The target is a YCII-related domain-containing protein from Actinomycetes: MTSFAVHYTYADRPESLDAVRPEHRAFLRALLEAGTLLASGPLVGPSTEQPAGEDGHEGDGTPGALLLVRGRDVADVLSVLDDDPFARAGLVAHRSVRRWDPVIGPFAS

The starting binder is a nanobody (VHH) of 126 residues: EVQLVESGGGLVQPGGSLRLSCAASGFTFRFFSMSWVRQAPGKGLEWIGRILVLGTTEYNPSLKSLVTISRDNSKNTLYLQMNSLRAEDTATYYCARPSASALPSRENGLIGLAYWGQGTTVTVSS

In silico complex, binder last:
Amino acid sequence: MTSFAVHYTYADRPESLDAVRPEHRAFLRALLEAGTLLASGPLVGPSTEQPAGEDGHEGDGTPGALLLVRGRDVADVLSVLDDDPFARAGLVAHRSVRRWDPVIGPFAS
Amino acid sequence: EVQLVESGGGLVQPGGSLRLSCAASGFTFRFFSMSWVRQAPGKGLEWIGRILVLGTTEYNPSLKSLVTISRDNSKNTLYLQMNSLRAEDTATYYCARPSASALPSRENGLIGLAYWGQGTTVTVSS
């Protein structure tokens, strides 16, 4: 089994995200218990720390998440994550998947 | 290569029960949702339901009280339990798996199903 880094970009639907988030977190906790998920967490405001009149900057501070997921290949990862309540509700506007080979840290083997 | 093999069909009396099995190979079974579909003689395909990766089930509302879908990931096997069978349940029953790239559809459970077994025939008759 190989590891993959998955980056979500959420749809701009904060009320819907809040309503579905408990089911989303329950799904992720079950994947964690099964050994399929290594870790996940939201990605927040990486570029908003120095505002410069950037009201027209789309994507700045756009809510998203990082998920670290085990699977045989990209197809396995996508298939598992299609069952995510956020994905099923159409709340994931974009996702990317890249192979992740940890060599240092608690996930290194 | 993805392979799906149904078994457990046969002749059953009205009011009876039957459990169908689907043996899966050639893919990581526990990572895919799986569906059951049936086709009565001379009729189109009817989606029965599916079981998601973590065991949640979704059913065709017209069949929900008659069927239960389950899976055993340690045996790579999908099951369909049918109860209180009637003559109208006579059909060929298929298990099916979506393509890896298909997005789920809540409106049409047949959409995205790319791999199918050969089917097992259930006949409900006196």

Residues are numbered sequentially along each chain, not by an antibody scheme. The site is mostly helical and centers on the target's stretch from Ala75 to Arg88, where acidic Asp76, Asp82 and Asp83 lie among Ser79, Val80 and Ala87. Nearby, the target offers Met1, Thr36 and Gly71, along with a nonpolar group of Phe27, Ala30 and Leu31. All three of the nanobody's binding loops, CDR1 to CDR3, reach this surface.

Every structure here is predicted, and every outcome rests on a computed interface score rather than a measurement. Each mutant is made from, and compared with, the working design, meaning the best one so far.

The first mutant, Phe31Tyr in CDR1, ranks worse than the starting design. The binder's Phe31 rests against the target's Met1, Thr36, Gly71, Asp76 and Val80, and its backbone hydrogen-bonds to target Ser79. Tyrosine adds only a hydroxyl, yet the mutant cannot be placed on the target with confidence. A closely surrounded ring may have no room for an extra polar group.

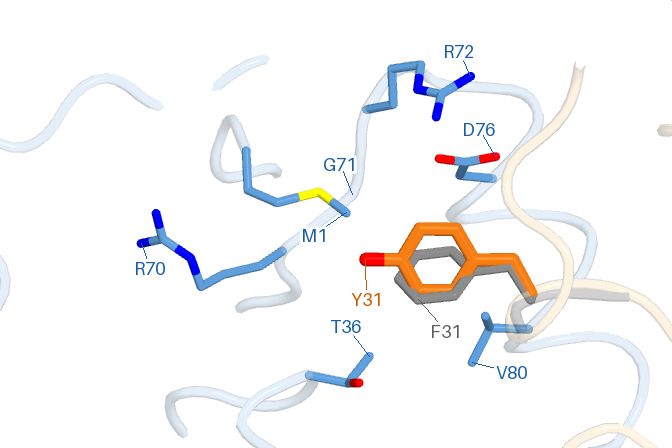
Phe31Tyr is overlaid on the earlier pose, with the old side chain in gray, the new one in orange and target residues, including Met1, Thr36, Gly71, Asp76 and Val80, in blue. Throughout, dashed lines are the polar contacts of just the one model drawn; the text follows the consensus of the predictions, so the two can differ.

Thr28Val, also in CDR1, is inferior by the score. The binder's Thr28 touches the target's Asp76 and forms a hydrogen bond with it. Valine has nearly the same shape but carries a methyl in place of the hydroxyl. No reliable pose emerges, though so small a change suggests that the hydrogen bond matters.

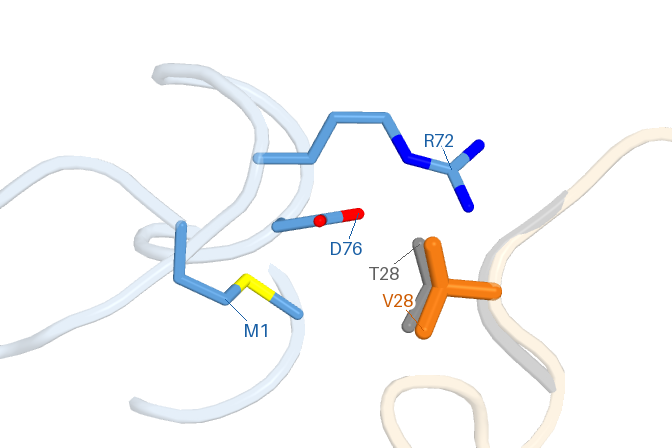
Thr28Val is superimposed on the earlier pose beside target Met1, Arg72 and Asp76.

With Phe31Leu, the nanobody underperforms in silico. Leucine remains hydrophobic, but it lacks the broad, flat face that phenylalanine presents to the target around Gly71 and Asp76. Its own contacts are uncertain, so it is only an inference that this spot needs the ring's shape as well as its nonpolar character.

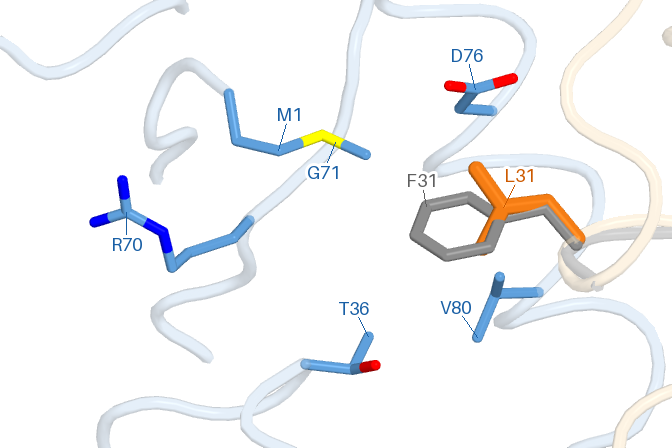
Phe31Leu is set on the earlier pose among target Met1, Thr36, Gly71, Asp76 and Val80.

Ser101Gly, in CDR3, ranks far better and becomes the working design. The serine has no consistent contact with the target, whereas the glycine hydrogen-bonds through its backbone to target Asp82. The binder's neighboring Ala102 gains a backbone bond to the same aspartate. Glycine takes up little room and allows backbone angles that other residues disfavor, which probably lets the loop turn its amide groups toward the carboxylate. Removing a side chain can thus add contacts.

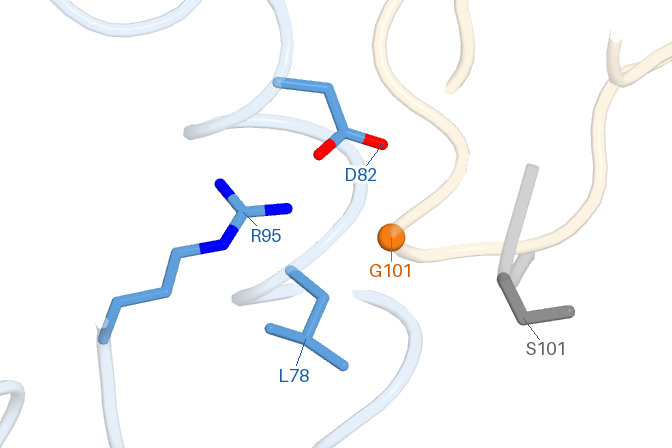
Ser101Gly is shown with target Leu78, Asp82 and Arg95.

Phe31Tyr, now made alongside Gly101, is far inferior by the score. In the working design, the binder's Phe31 lies against target Gly71 and Asp76, while its backbone bonds to target Ser79 and to the backbone of target Val80. The tyrosine version again has no dependable placement. The added CDR3 bonds apparently do not make this position more forgiving.

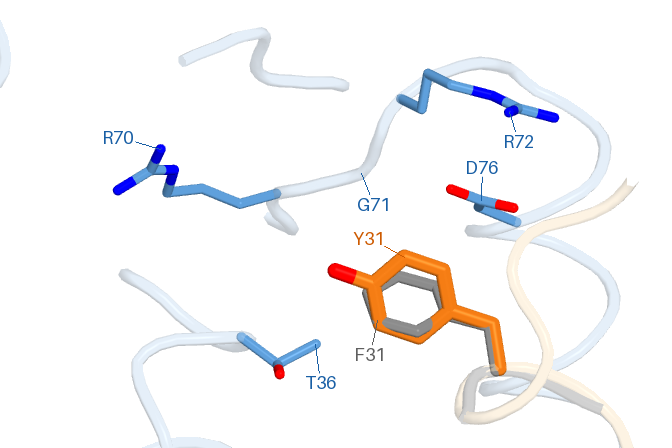
Phe31Tyr is overlaid on the earlier pose near target Thr36, Arg70, Gly71, Arg72 and Asp76.

In CDR2, Leu52Asn ranks far worse. The binder's Leu52 leans on the target's Asp83 and Arg88. A polar amide might seem a natural partner for these charged residues, but the prediction yields no trustworthy complex. Charged side chains also have carbon stems, and leucine may be supplying a nonpolar surface for them that asparagine cannot.

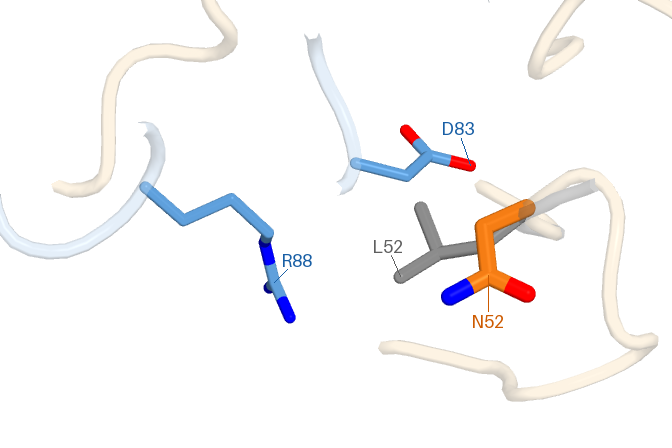
Leu52Asn is placed on the earlier pose next to target Asp83 and Arg88.

Ser33His, in CDR1, scores about level with the working design. The serine only grazes target Ser79 and Asp83, while the longer histidine reaches that aspartate with a hydrogen bond. The binder's Pro104 also gains contact with target Asp82 and a backbone bond to target Arg88. These gains do not explain the flat result, although the cost of stripping water from polar groups can offset a new bond. Ser33 stays.

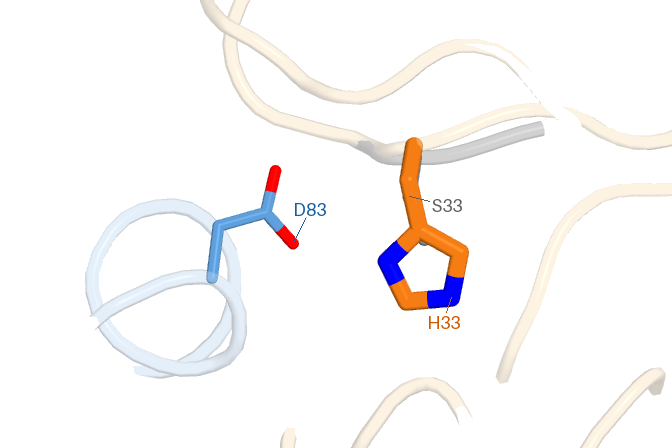
Ser33His is drawn with target Asp83.

The Thr28Lys mutant underperforms by a wide margin in silico. The binder's threonine hydrogen-bonds to target Asp76, and lysine could in principle form a salt bridge there, but no convincing pose is found. Lysine may be too long for the geometry that threonine satisfies, and it would bring positive charge near the target's Arg72.

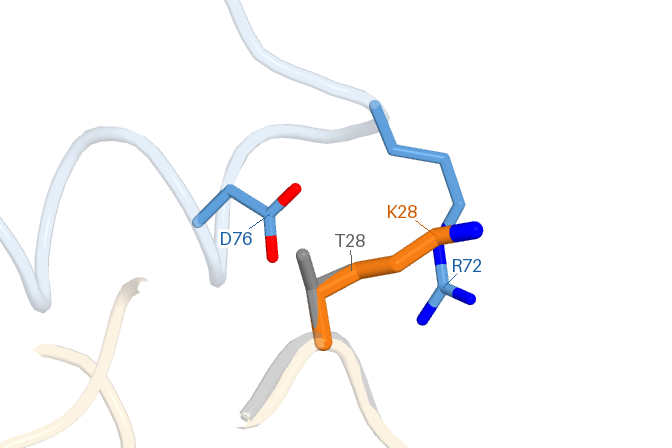
Thr28Lys is superimposed on the earlier pose with target Arg72 and Asp76.

Pro104Tyr, in CDR3, ranks far worse. The proline makes only glancing contact with target Asp82, and the tyrosine's contacts cannot be assigned with confidence. Proline restricts the backbone, so it may hold the loop in a useful shape, or the large aromatic ring may simply not fit. A residue with little direct contact is not necessarily free to change.

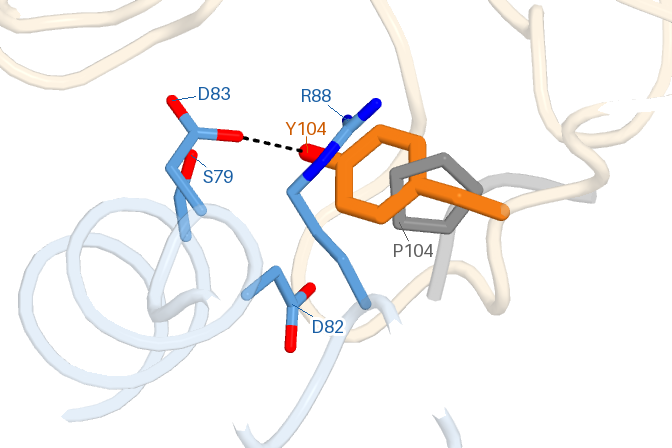
Pro104Tyr appears with target Ser79, Asp82, Asp83 and Arg88.

Leu52Phe leaves the ranking essentially unchanged. Phenylalanine lies against target Asp83 and Arg88 just as leucine does, which fits the idea that this position needs nonpolar bulk. The binder's Arg50 is no longer close to the like-charged target Arg88, but that brings no clear net benefit. The working design keeps Leu52.

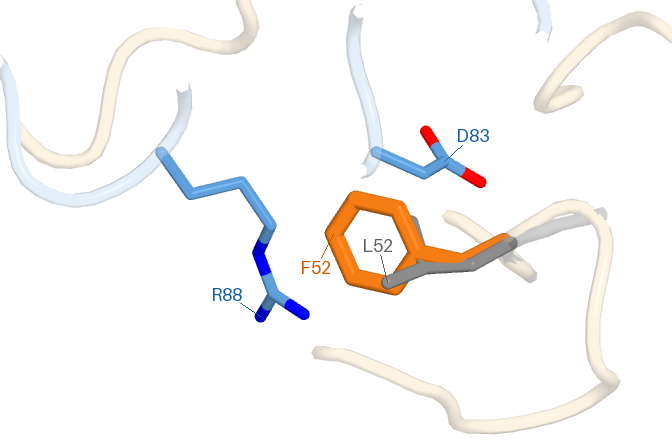
Leu52Phe is shown beside target Asp83 and Arg88.

At the same position, Leu52His is far inferior by the score. Leucine's contacts with target Asp83 and Arg88 give way to a complex too uncertain to interpret. Histidine is aromatic like phenylalanine but polar like asparagine. Taken together, the three substitutions suggest that hydrophobicity matters more here than having a ring.

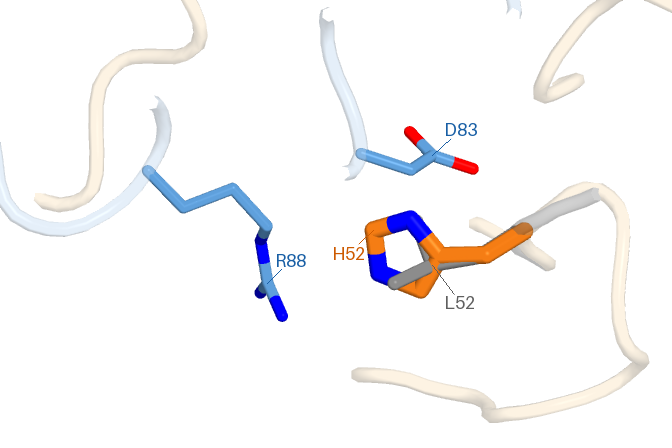
Leu52His is overlaid on the earlier pose beside target Asp83 and Arg88.

Thr28Ile ranks far worse than the working design. The isoleucine settles against target Arg72, and the binder's Phe31 picks up contact with target Met1, but the hydrogen bond to target Asp76 is gone. The added packing seems a poor trade. Valine, lysine and isoleucine all lack threonine's hydroxyl, which is the simplest explanation for their shared decline.

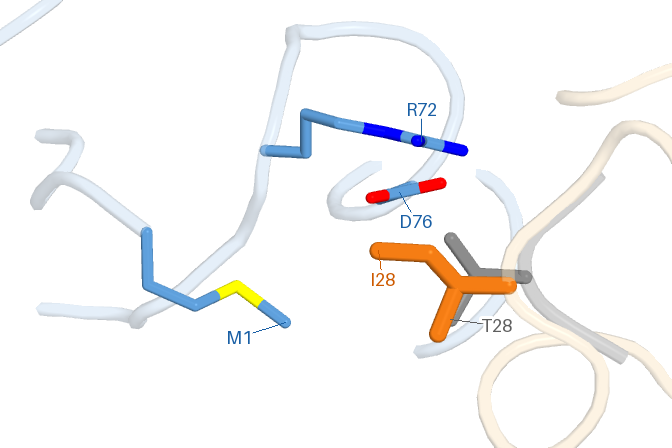
Thr28Ile is drawn among target Met1, Arg72 and Asp76.

Arg30Ser, in CDR1, outperforms the working design in silico and is carried forward with Gly101. The arginine merely brushes target Thr36, and the serine has no lasting target contact of its own. The change shows up next door, where the binder's Phe31 regains the contacts with target Met1 and Thr36 that it has in the starting design. Trimming a long, charged neighbor plausibly lets the ring seat more fully.

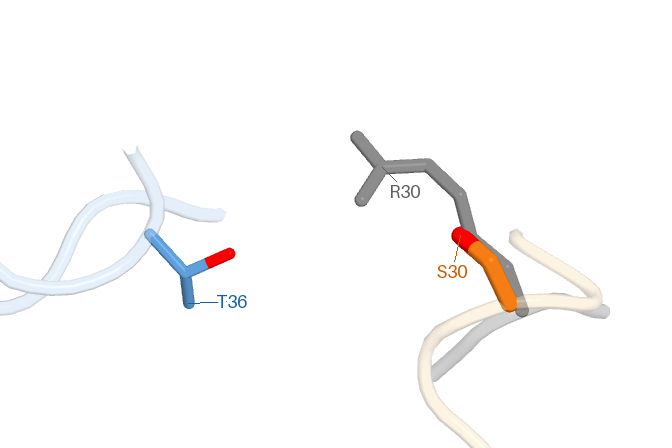
Arg30Ser appears with target Thr36.

Leu103Ile, in CDR3, is superior by the score and joins the working design. Leucine contacts target Asp82 and Ala87, and isoleucine keeps both while also reaching target Arg88. Around it, the binder's Gly101 gains a backbone hydrogen bond to target Arg95, and its Pro104 gains contact with target Asp82 and a backbone bond to target Arg88. The binder's Leu52 meanwhile loses touch with Arg88. Isoleucine is the same size as leucine but branches closer to the backbone, which may nudge the whole loop into a closer fit.

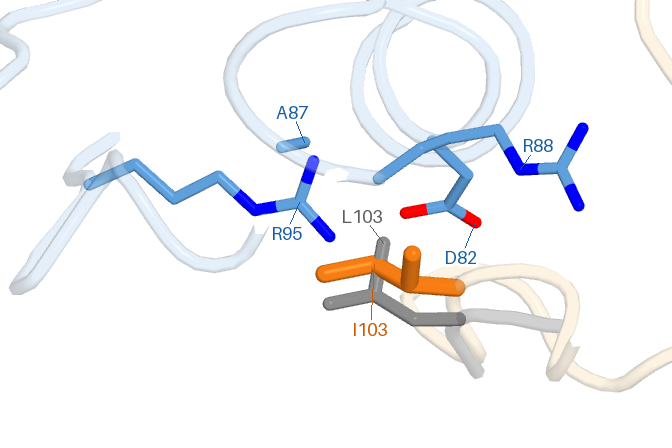
Leu103Ile is shown with target Asp82, Ala87, Arg88 and Arg95.

The CDR2 mutation Glu58Leu underperforms heavily in silico. The binder's Glu58 forms a salt bridge with target Arg88, which leucine cannot do, and the mutant has no well-defined pose. The negative charge may be especially useful because the binder's own Arg50 lies near that target arginine, where it would otherwise leave an unbalanced repulsion.

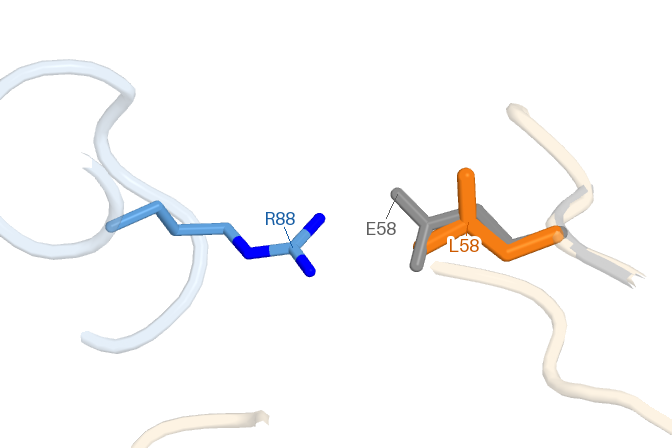
Glu58Leu is set on the earlier pose next to target Arg88.

Phe32Ile, in CDR1, ranks about the same as the working design. Either side chain rests against target Ser79, although with isoleucine the binder's Phe31 loses its backbone bond to that serine. An aromatic ring appears dispensable at position 32, but replacing it offers no advantage, so Phe32 remains.

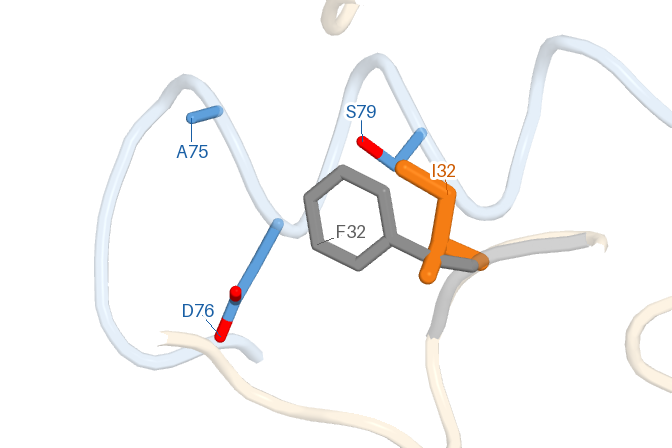
Phe32Ile is drawn with target Ala75, Asp76 and Ser79.

The best design of the series combines Arg30Ser, Ser101Gly and Leu103Ile. It ranks far better than the start, and its interface is predicted with confidence.

Its sequence is: EVQLVESGGGLVQPGGSLRLSCAASGFTFSFFSMSWVRQAPGKGLEWIGRILVLGTTEYNPSLKSLVTISRDNSKNTLYLQMNSLRAEDTATYYCARPSAGAIPSRENGLIGLAYWGQGTTVTVSS

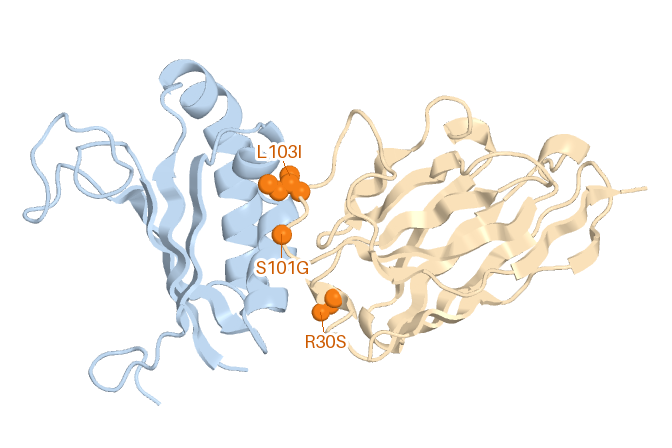
The whole final complex shows the target in pale blue and the binder in pale orange, with orange spheres marking Arg30Ser, Ser101Gly and Leu103Ile.

Against this target, the predictions favor a binder that engages the helical stretch with all three loops. In CDR1, they favor threonine at position 28 for its hydrogen bond to target Asp76, and phenylalanine at 31 to fit among target Met1, Thr36, Gly71, Asp76 and Val80. A small serine is preferred over arginine at binder position 30, while isoleucine at 32 and histidine at 33 are tolerated without benefit.

In CDR2, they favor a nonpolar side chain, leucine or phenylalanine, at position 52 against target Asp83, and glutamate at 58 to pair with target Arg88. The binder's Val53 and Leu54 add further packing, though neither is varied here. In CDR3, the preference is for glycine at 101, isoleucine at 103 and proline at 104, a combination that presents the loop's backbone to target Asp82, Arg88 and Arg95.

The changes to avoid, for predicted binding, are removing the hydroxyl at binder position 28, altering the ring at 31, putting a polar residue at 52, losing the charge at 58 and trading the proline at 104 for a bulky ring. The predictions instead reward keeping those residues and making modest changes nearby that appear to let side chains and backbone sit closer to the target.